Designing a minibinder for a YbhB/YbcL family protein

The target is the YbhB/YbcL family Raf kinase inhibitor-like protein from Croceicoccus ponticola.

Target sequence: MLISLPDLPPDGMIPRKFTCDGDDFSPALAWTDPPAGTQSFVVIVDDPDAPGRTFAHWAAFDIGASVRRLGEGAGNATAAGFSQANNDFGTVGYRGPCPPRGHGAHTYRFRLLALDVAKLPAGRSPTVAQVERNATRHELASAMVTARYRRD

Starting binder: DVTPQQILNFIRYFAKEHPGIPQFKELADRQANAKTEREAYDIFEEAFRVAIKHGAADHPEVRGQLESMYRDVREQKAALN

The two are predicted to dock like this:
């Protein structure tokens, strides 16, 4: 199983459009070759370079088994056909990279989990951490792509 | 879960970014010597109040991380009972 960011330039830097320095839209995501038995997907975006602990930017879950991509801005829409978690900014859905100026580049993880359940039992109003914890119990496969962002 | 080491790292971040607020260095030193998880959580809650009082977490990502960790620390403290 492979995941990609179709709009990621060759230098691996996240375009400003997808960050706090632009429109803060979620980037398009695409994936291939999920394992047999996949009933749903989870997408998780986080920043392990944040100063305290891994900072969660987005989780989308209950993504249908036939889905192979999310379009640009999928994390900003409320009628997206999938569920979304509370990010570490305290909002539901995607908020993009916003590292402190002058602290160098942060590496962001865009992770895909293929699950053996159609609906994740995450409870009401889950955090990204709660979604991830529940998703790993149902994981058939995972894939990751990384991208970097810095602010001068 | 929020760990005592993650708390220490974040308080040290505040001490480095705000050398004019001596409480952050003092709290980092206390956190480095904390003997229990409850003590570590209490020190973080104090660091949270210091950061809010001095406007040290005005950056949205820093504020979000501070508030997210504070919420989890409160839940983890409650679970120690």
């Amino acid at each position: 199983m492979l995941i990609s960011l179709p709009d990621l330039p060759p230098d691996g830097m996240i375009p400003r459009k997808f960050t706090c320095d632009g429109d803060d839209f979620s980037p398009a995501l695409a994936w291939t070759d999920p394992p047999a038995g996949t009933q749903s997907f989870v997408v998780i975006v986080d920043d392990p370079d944040a100063p305290g602990r891994t900072f969660a930017h987005w989780a989308a879950f209950d993504i249908g088994a036939s889905v192979r991509r999310l379009g640009e801005g999928a994390g900003n829409a409320t009628a997206a056909g999938f569920s979304q978690a509370n990010n570490d900014f305290g909002t539901v859905g995607y908020r993009g990279p916003c590292p402190p100026r002058g602290h160098g580049a942060h590496t962001y993880r865009f992770r895909l989990l293929a699950l053996d359940v159609a609906k994740l039992p995450a409870g009401r109003s889950p955090t990204v951490a709660q979604v991830e914890r529940n998703a790993t119990r149902h994981e058939l496969a995972s894939a990751m792509v990384t991208a970097r962002y810095r602010r001068d | 879960d929020v760990t005592p080491q993650q708390i220490l790292n974040f308080i040290r971040y505040f001490a480095k970014e705000h050398p004019g607020i001596p409480q952050f260095k003092e709290l980092a030193d206390r956190q480095a010597n904390a003997k229990t998880e409850r003590e570590a959580y209490d020190i973080f809650e104090e660091a949270f109040r210091v950061a809010i009082k001095h406007g040290a977490a005005d950056h949205p990502e820093v504020r979000g991380q501070l508030e997210s960790m504070y919420r989890d620390v409160r839940e983890q403290k409650a679970a120690l009972n």

All structures and effects on binding described here are computed predictions, not measurements.

1. In the binder's helix 1, Gln6 rests against target Gly52 and Arg53, and Glu17 hydrogen-bonds to target His103. Do p.Gln6Tyr and p.Glu17Gln together reduce affinity? Result: Yes, predicted affinity falls sharply, and the starting design remains the current lead. The variant cannot be placed reliably on the target. A bulky ring at position 6 or the lost charge at 17 could be responsible.

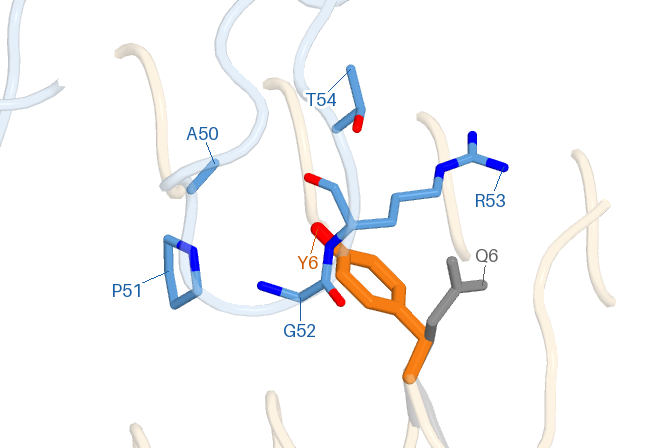
Substitution p.Gln6Tyr, laid onto the earlier design's pose near target Ala50 to Thr54, with the old side chain gray, the new one orange and target residues blue. Throughout, dashed lines are the polar contacts of just the one model drawn; the text goes by what most predictions agree on, which may be fewer bonds.

2. Binder Gly64, in helix 4, only grazes target Phe55, Asp88 and Phe89. Which way does p.Gly64Ala move binding? Result: Upward. Predicted binding improves, and this variant becomes the current lead. The new methyl group meets Phe55, while binder Tyr13 and Val62 gain contact with target Pro100. Alanine probably fills a small hydrophobic gap, and it may also steady the helix.

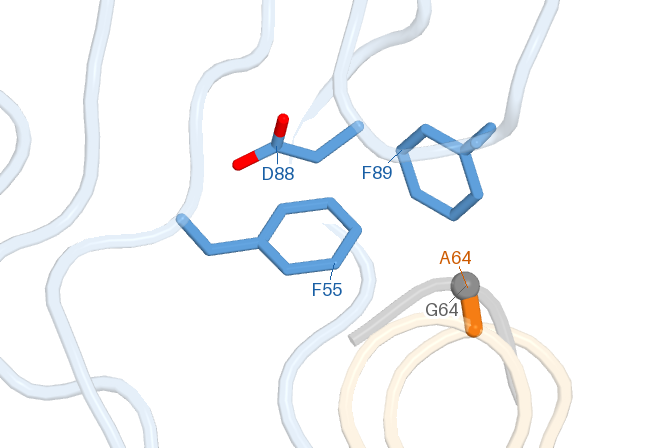
Substitution p.Gly64Ala beside target Phe55, Asp88 and Phe89.

3. Binder Asn9, in helix 1, makes glancing contact with target Pro51. Does p.Asn9Glu make a weaker binder? Result: No, a stronger one is predicted, and the substitution is carried forward. Glu9 merely brushes target Gly52, so its own contacts do not explain the gain. Elsewhere, binder Gln65 trades its hydrogen bond to the Gly52 backbone for one to Pro51, which may reflect a better fit against this loop.

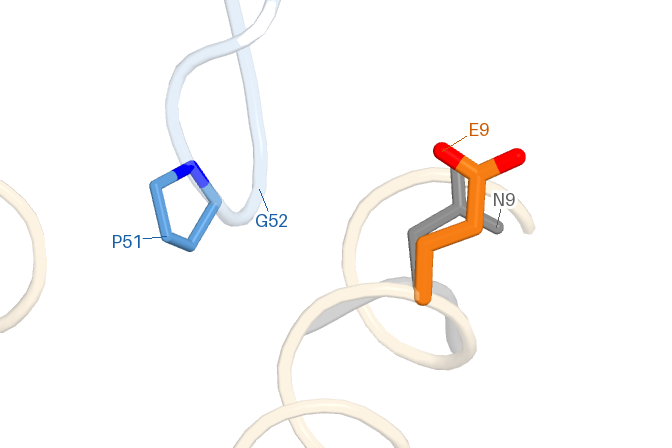
Substitution p.Asn9Glu with target Pro51 and Gly52.

4. Binder Phe10, in helix 1, lies against target Pro51 and Gly52. Glu61, in helix 4, contacts target Phe55 and Phe89 and hydrogen-bonds to the Cys98 backbone, but sits near the like-charged Asp47. Is p.Phe10Trp with p.Glu61Ala a gain-of-binding variant? Result: No, it is predicted to lose heavily and is dropped. No dependable binding mode emerges. Tryptophan may crowd the loop, or alanine may leave a hole beside the target's aromatic rings.

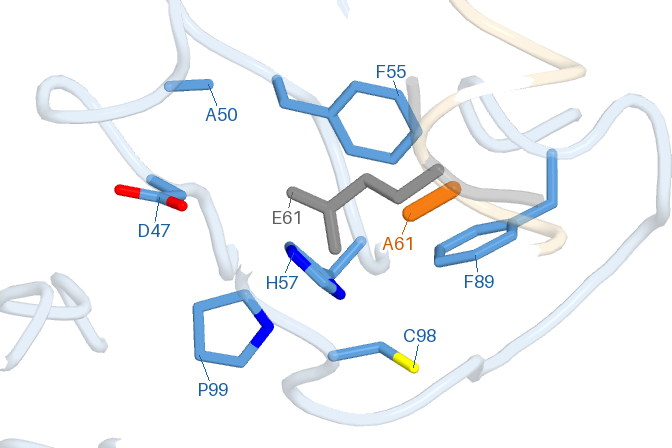
Substitution p.Glu61Ala among target residues including Asp47, Phe55, Phe89 and Cys98.

5. In helix 4, binder Pro60 lightly touches target Phe89, and Met69 lies across target Gly52 and Arg53. Does p.Pro60Lys with p.Met69Gln help, hurt or do neither? Result: It hurts predicted binding badly, so the current lead stands. Lys60 reaches Phe89 and Cys98 but brings its positive charge near target Arg95. Gln69 keeps Arg53 and loses Gly52, and the backbone of binder Asp1 gains a hydrogen bond to Arg53. Charge repulsion and poorer hydrophobic cover are both plausible causes.

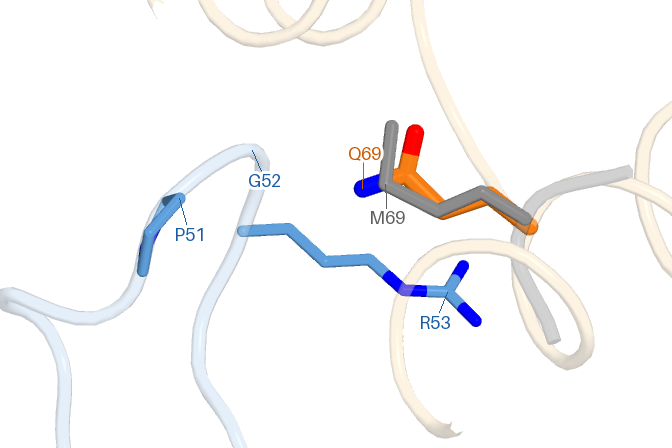
Substitution p.Met69Gln next to target Pro51, Gly52 and Arg53.

6. Binder His59, in the loop before helix 4, nestles against target Cys98 and Pro100, hydrogen-bonding to the Cys98 backbone and to Arg151. Does p.His59Tyr reduce affinity? Result: Yes, predicted affinity drops steeply, and histidine stays. The variant has no well-defined position on the target. Histidine's compact ring can both donate and accept hydrogen bonds, and the longer tyrosine probably cannot reproduce that geometry.

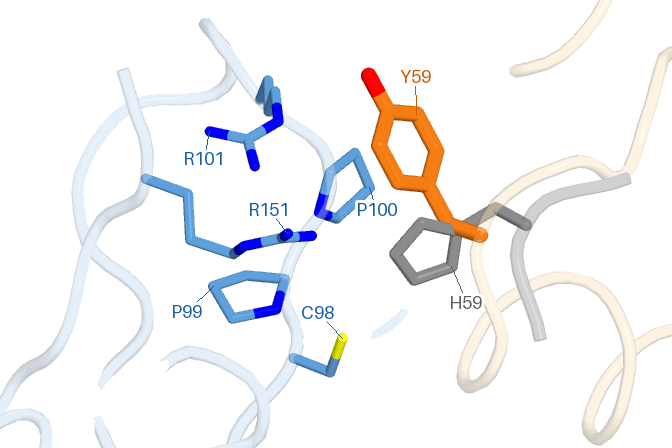
Substitution p.His59Tyr with target Cys98 to Arg101 and Arg151.

7. Binder Asp1, at the chain's tip, skims target Arg53, while Asp72 in helix 4 forms a salt bridge with it. Which way does binding move with p.Asp1Leu and p.Asp72Ile? Result: Downward. Predicted binding deteriorates, and neither is kept. Both new side chains hardly reach Arg53. Binder Ser68 also loses its hydrogen bond to that arginine, and Met69 loses contact with target Gly52. The missing salt bridge is the likeliest cause, though this pair does not isolate it.

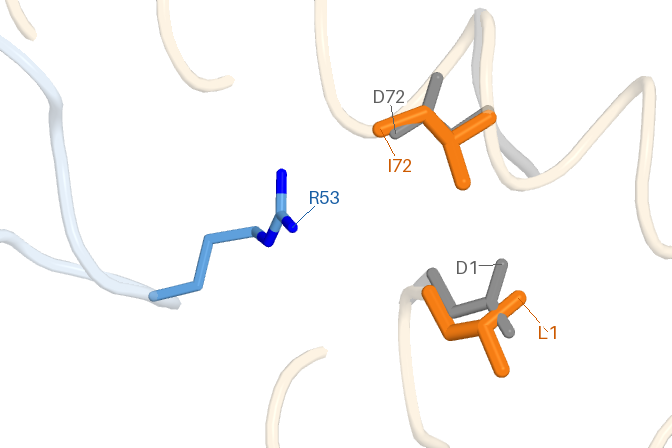
Substitutions p.Asp72Ile and p.Asp1Leu with target Arg53.

8. Binder Glu61 touches target Phe55, Phe89 and the Cys98 backbone, with its negative charge close to Asp47. Does p.Glu61Gln make a weaker binder? Result: No, predicted binding is about the same, and the current lead is retained. Gln61 preserves the aromatic contacts and the backbone hydrogen bond while removing the like-charge pairing. This suggests the charge is neither needed nor very costly.

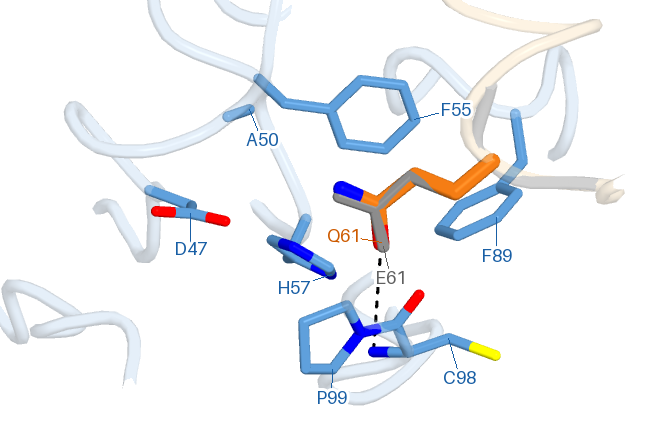
Substitution p.Glu61Gln amid target residues including Asp47, Phe55, Phe89 and Cys98.

9. In helix 4, binder Glu61 spans target Phe55, Phe89 and Cys98, and Asp72 pairs with target Arg53. Should p.Glu61Pro with p.Asp72Gly count as a gain-of-binding variant? Result: No, it loses predicted binding and is set aside. Pro61 touches Phe89 and Cys98 but gives up Phe55 and the hydrogen bond, while Gly72 has no lasting target contact. The binder also loses His59's bond to Arg151, Ala64's contact with Phe89 and Met69's with Gly52. Either substitution could be loosening the helix's fit.

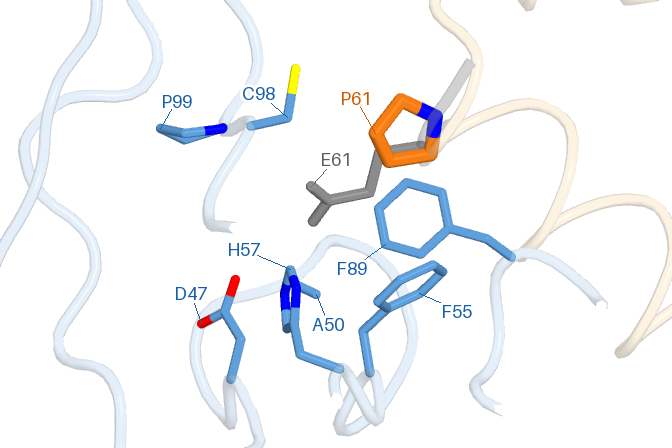
Substitution p.Glu61Pro near target Phe55, Phe89 and Cys98.

10. Binder Gln65, in helix 4, hydrogen-bonds to the backbone of target Pro51 and Arg53 and leans on Phe55. Is p.Gln65Met helpful, harmful or neutral? Result: Harmful to predicted binding, so glutamine stays. Met65 contacts Arg53 and Phe55 but makes neither hydrogen bond. A side chain of similar length apparently cannot compensate for leaving those backbone groups without a partner.

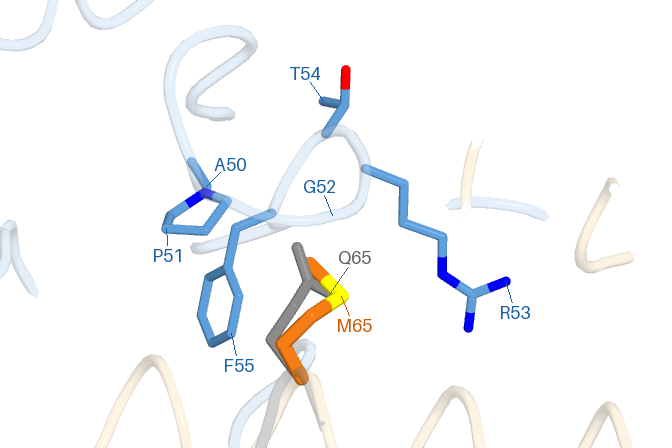
Substitution p.Gln65Met along target Ala50 to Phe55.

11. In helix 1 of the current lead, Glu9 brushes target Gly52, and Glu17 has no persistent target contact. Do p.Glu9Arg and p.Glu17Phe reduce affinity? Result: Yes, predicted affinity decreases, and both are discarded. Arg9 lies against target Pro51 and hydrogen-bonds to the backbone of Pro48, Ala50 and Pro51, while Phe17 meets target Gly102 and His103. However, binder Ala64 loses Phe89, and Gln65 loses its bond to Pro51. The new helix 1 contacts may come at the expense of more valuable ones on helix 4.

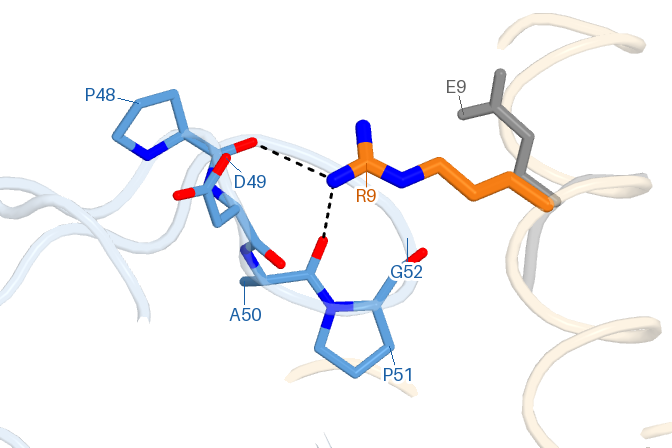
Substitution p.Glu9Arg beside target Pro48 to Gly52.

12. Binder Asp1 sits at the edge of target Arg53, and Phe10 covers target Pro51 and Gly52. In which direction do p.Asp1Glu and p.Phe10Leu shift binding? Result: Neither. Predicted binding is roughly level, and the current lead is unchanged. Glu1 hydrogen-bonds to Arg53 through its own backbone, and Leu10 keeps Pro51 but not Gly52. An aromatic ring seems dispensable at position 10, although a gain and a loss could be cancelling.

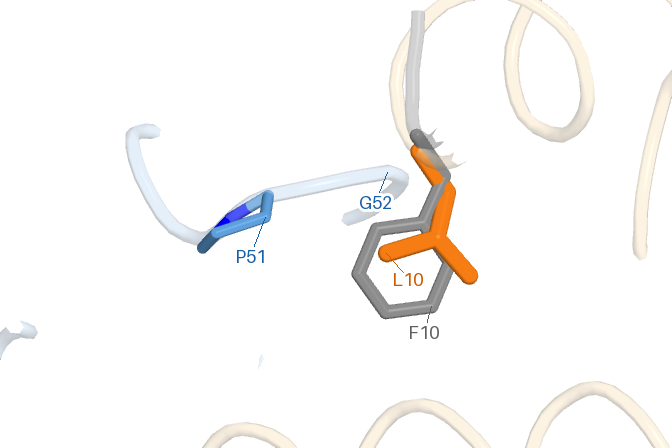
Substitution p.Phe10Leu with target Pro51 and Gly52.

13. Binder Ser68, in helix 4, hydrogen-bonds to target Arg53. Does p.Ser68Trp make a weaker binder? Result: Yes, a far weaker one is predicted, and serine is kept. No trustworthy arrangement of the complex is found. Tryptophan removes the hydroxyl and probably needs more room than the space beside Arg53 offers.

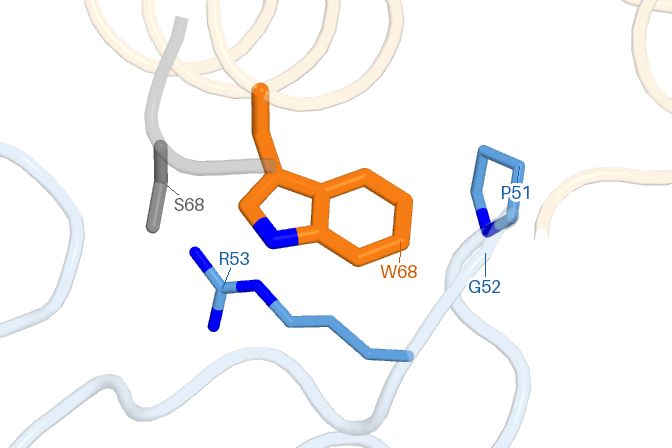
Substitution p.Ser68Trp near target Pro51, Gly52 and Arg53.

14. Binder Gln65 contacts target Phe55 and bonds to the backbone of Pro51 and Arg53. Is p.Gln65Asp a gain-of-binding variant? Result: No, the predicted loss is large, and it is not adopted. Where this variant would sit is uncertain. Aspartate is shorter and, when charged, cannot donate hydrogen bonds to backbone carbonyls. Together with the methionine result, this suggests the site needs both glutamine's reach and its amide.

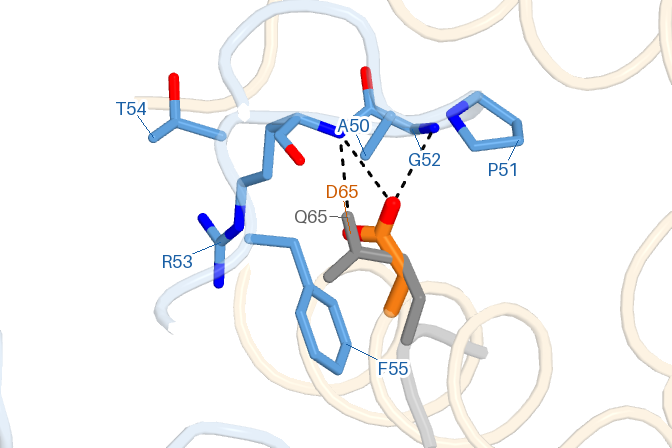
Substitution p.Gln65Asp along target Ala50 to Phe55.

15. In helix 4, binder Glu61 contacts target Phe55, Phe89 and the Cys98 backbone near Asp47, while Val62 touches target Pro100. How does p.Glu61Met with p.Val62Ile rate: helps, hurts or neutral? Result: It helps predicted binding, and this variant becomes the current lead. Met61 gives up the hydrogen bond and the charge, settling among Ala50, Phe55, Phe89 and Pro100. Ile62 touches Pro51 as well as Pro100. Since removing the charge with glutamine changes little, fuller hydrophobic packing is the likely benefit, though the credit cannot be divided between the substitutions.

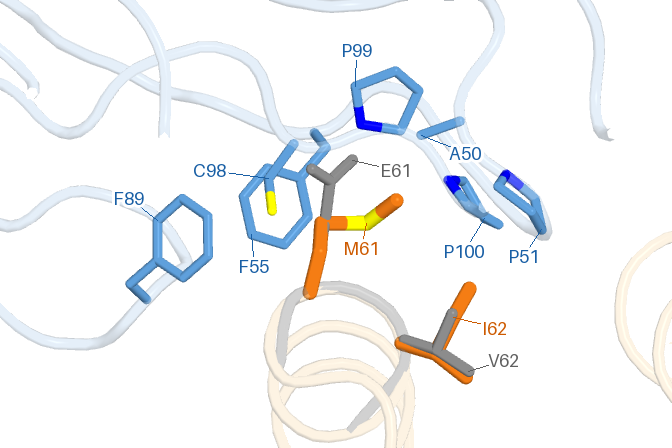
Substitutions p.Glu61Met and p.Val62Ile among target Ala50, Pro51, Phe55, Phe89 and Cys98 to Pro100.

16. Binder Met69 rests on target Gly52 and Arg53. Does p.Met69Glu reduce affinity? Result: Yes, predicted affinity falls a long way, and methionine stays. Glu69 touches Arg53 and hydrogen-bonds to its backbone, but forms no salt bridge and loses Gly52. Binder Gln65 loses its bond to Pro51, while Met61 gains contact with target Cys98. As the earlier glutamine variant also hints, this spot seems to prefer nonpolar cover despite the neighboring arginine.

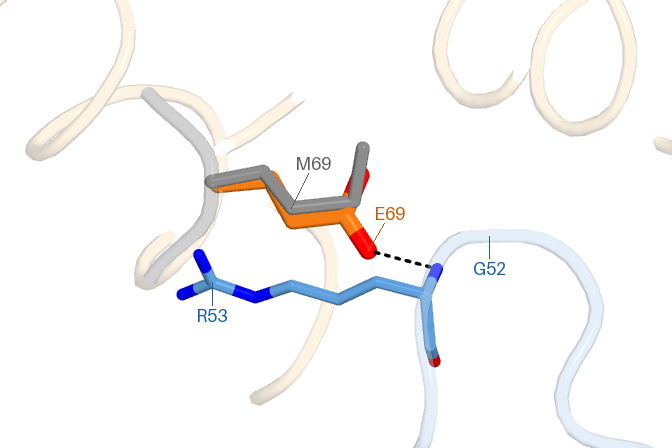
Substitution p.Met69Glu with target Gly52 and Arg53.

The best design overall is variant 15, which carries p.Asn9Glu, p.Glu61Met, p.Val62Ile and p.Gly64Ala. It is predicted to bind far better than the starting design, with a confidently modelled interface.

Final binder: DVTPQQILEFIRYFAKEHPGIPQFKELADRQANAKTEREAYDIFEEAFRVAIKHGAADHPMIRAQLESMYRDVREQKAALN

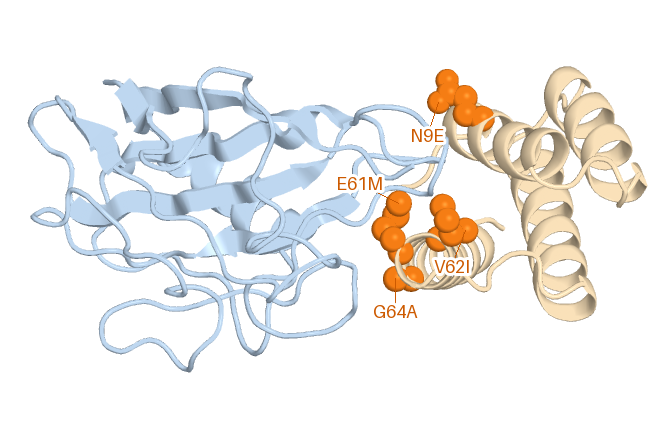
The final complex, with the target pale blue, the binder pale orange and side chains that differ from the start shown as orange spheres.

For this target, the predictions favor an interface carried mainly by the binder's helix 4 and the loop before it. The target's hydrophobic patch of Ala50, Pro51, Phe55, Phe89 and Pro100 suits nonpolar side chains: methionine at binder position 61 together with isoleucine at 62, and a small alanine at 64. From helix 1, Phe10 and Tyr13 add cover over Pro51, and Gln6 lies against Arg53. Glutamate is favored over asparagine at position 9, for reasons that remain unclear.

Around that patch, the predictions favor precisely fitted polar groups: histidine at 59 for target Cys98 and Arg151, glutamine at 65 for the Pro51 and Arg53 backbone, and serine at 68 and probably aspartate at 72 for Arg53. Position 69 does best with methionine over Gly52 and Arg53. They argue against bulky rings at 59 or 68, replacing the amide at 65, polar residues at 69, and adding peripheral contacts that disturb the fit of helix 4.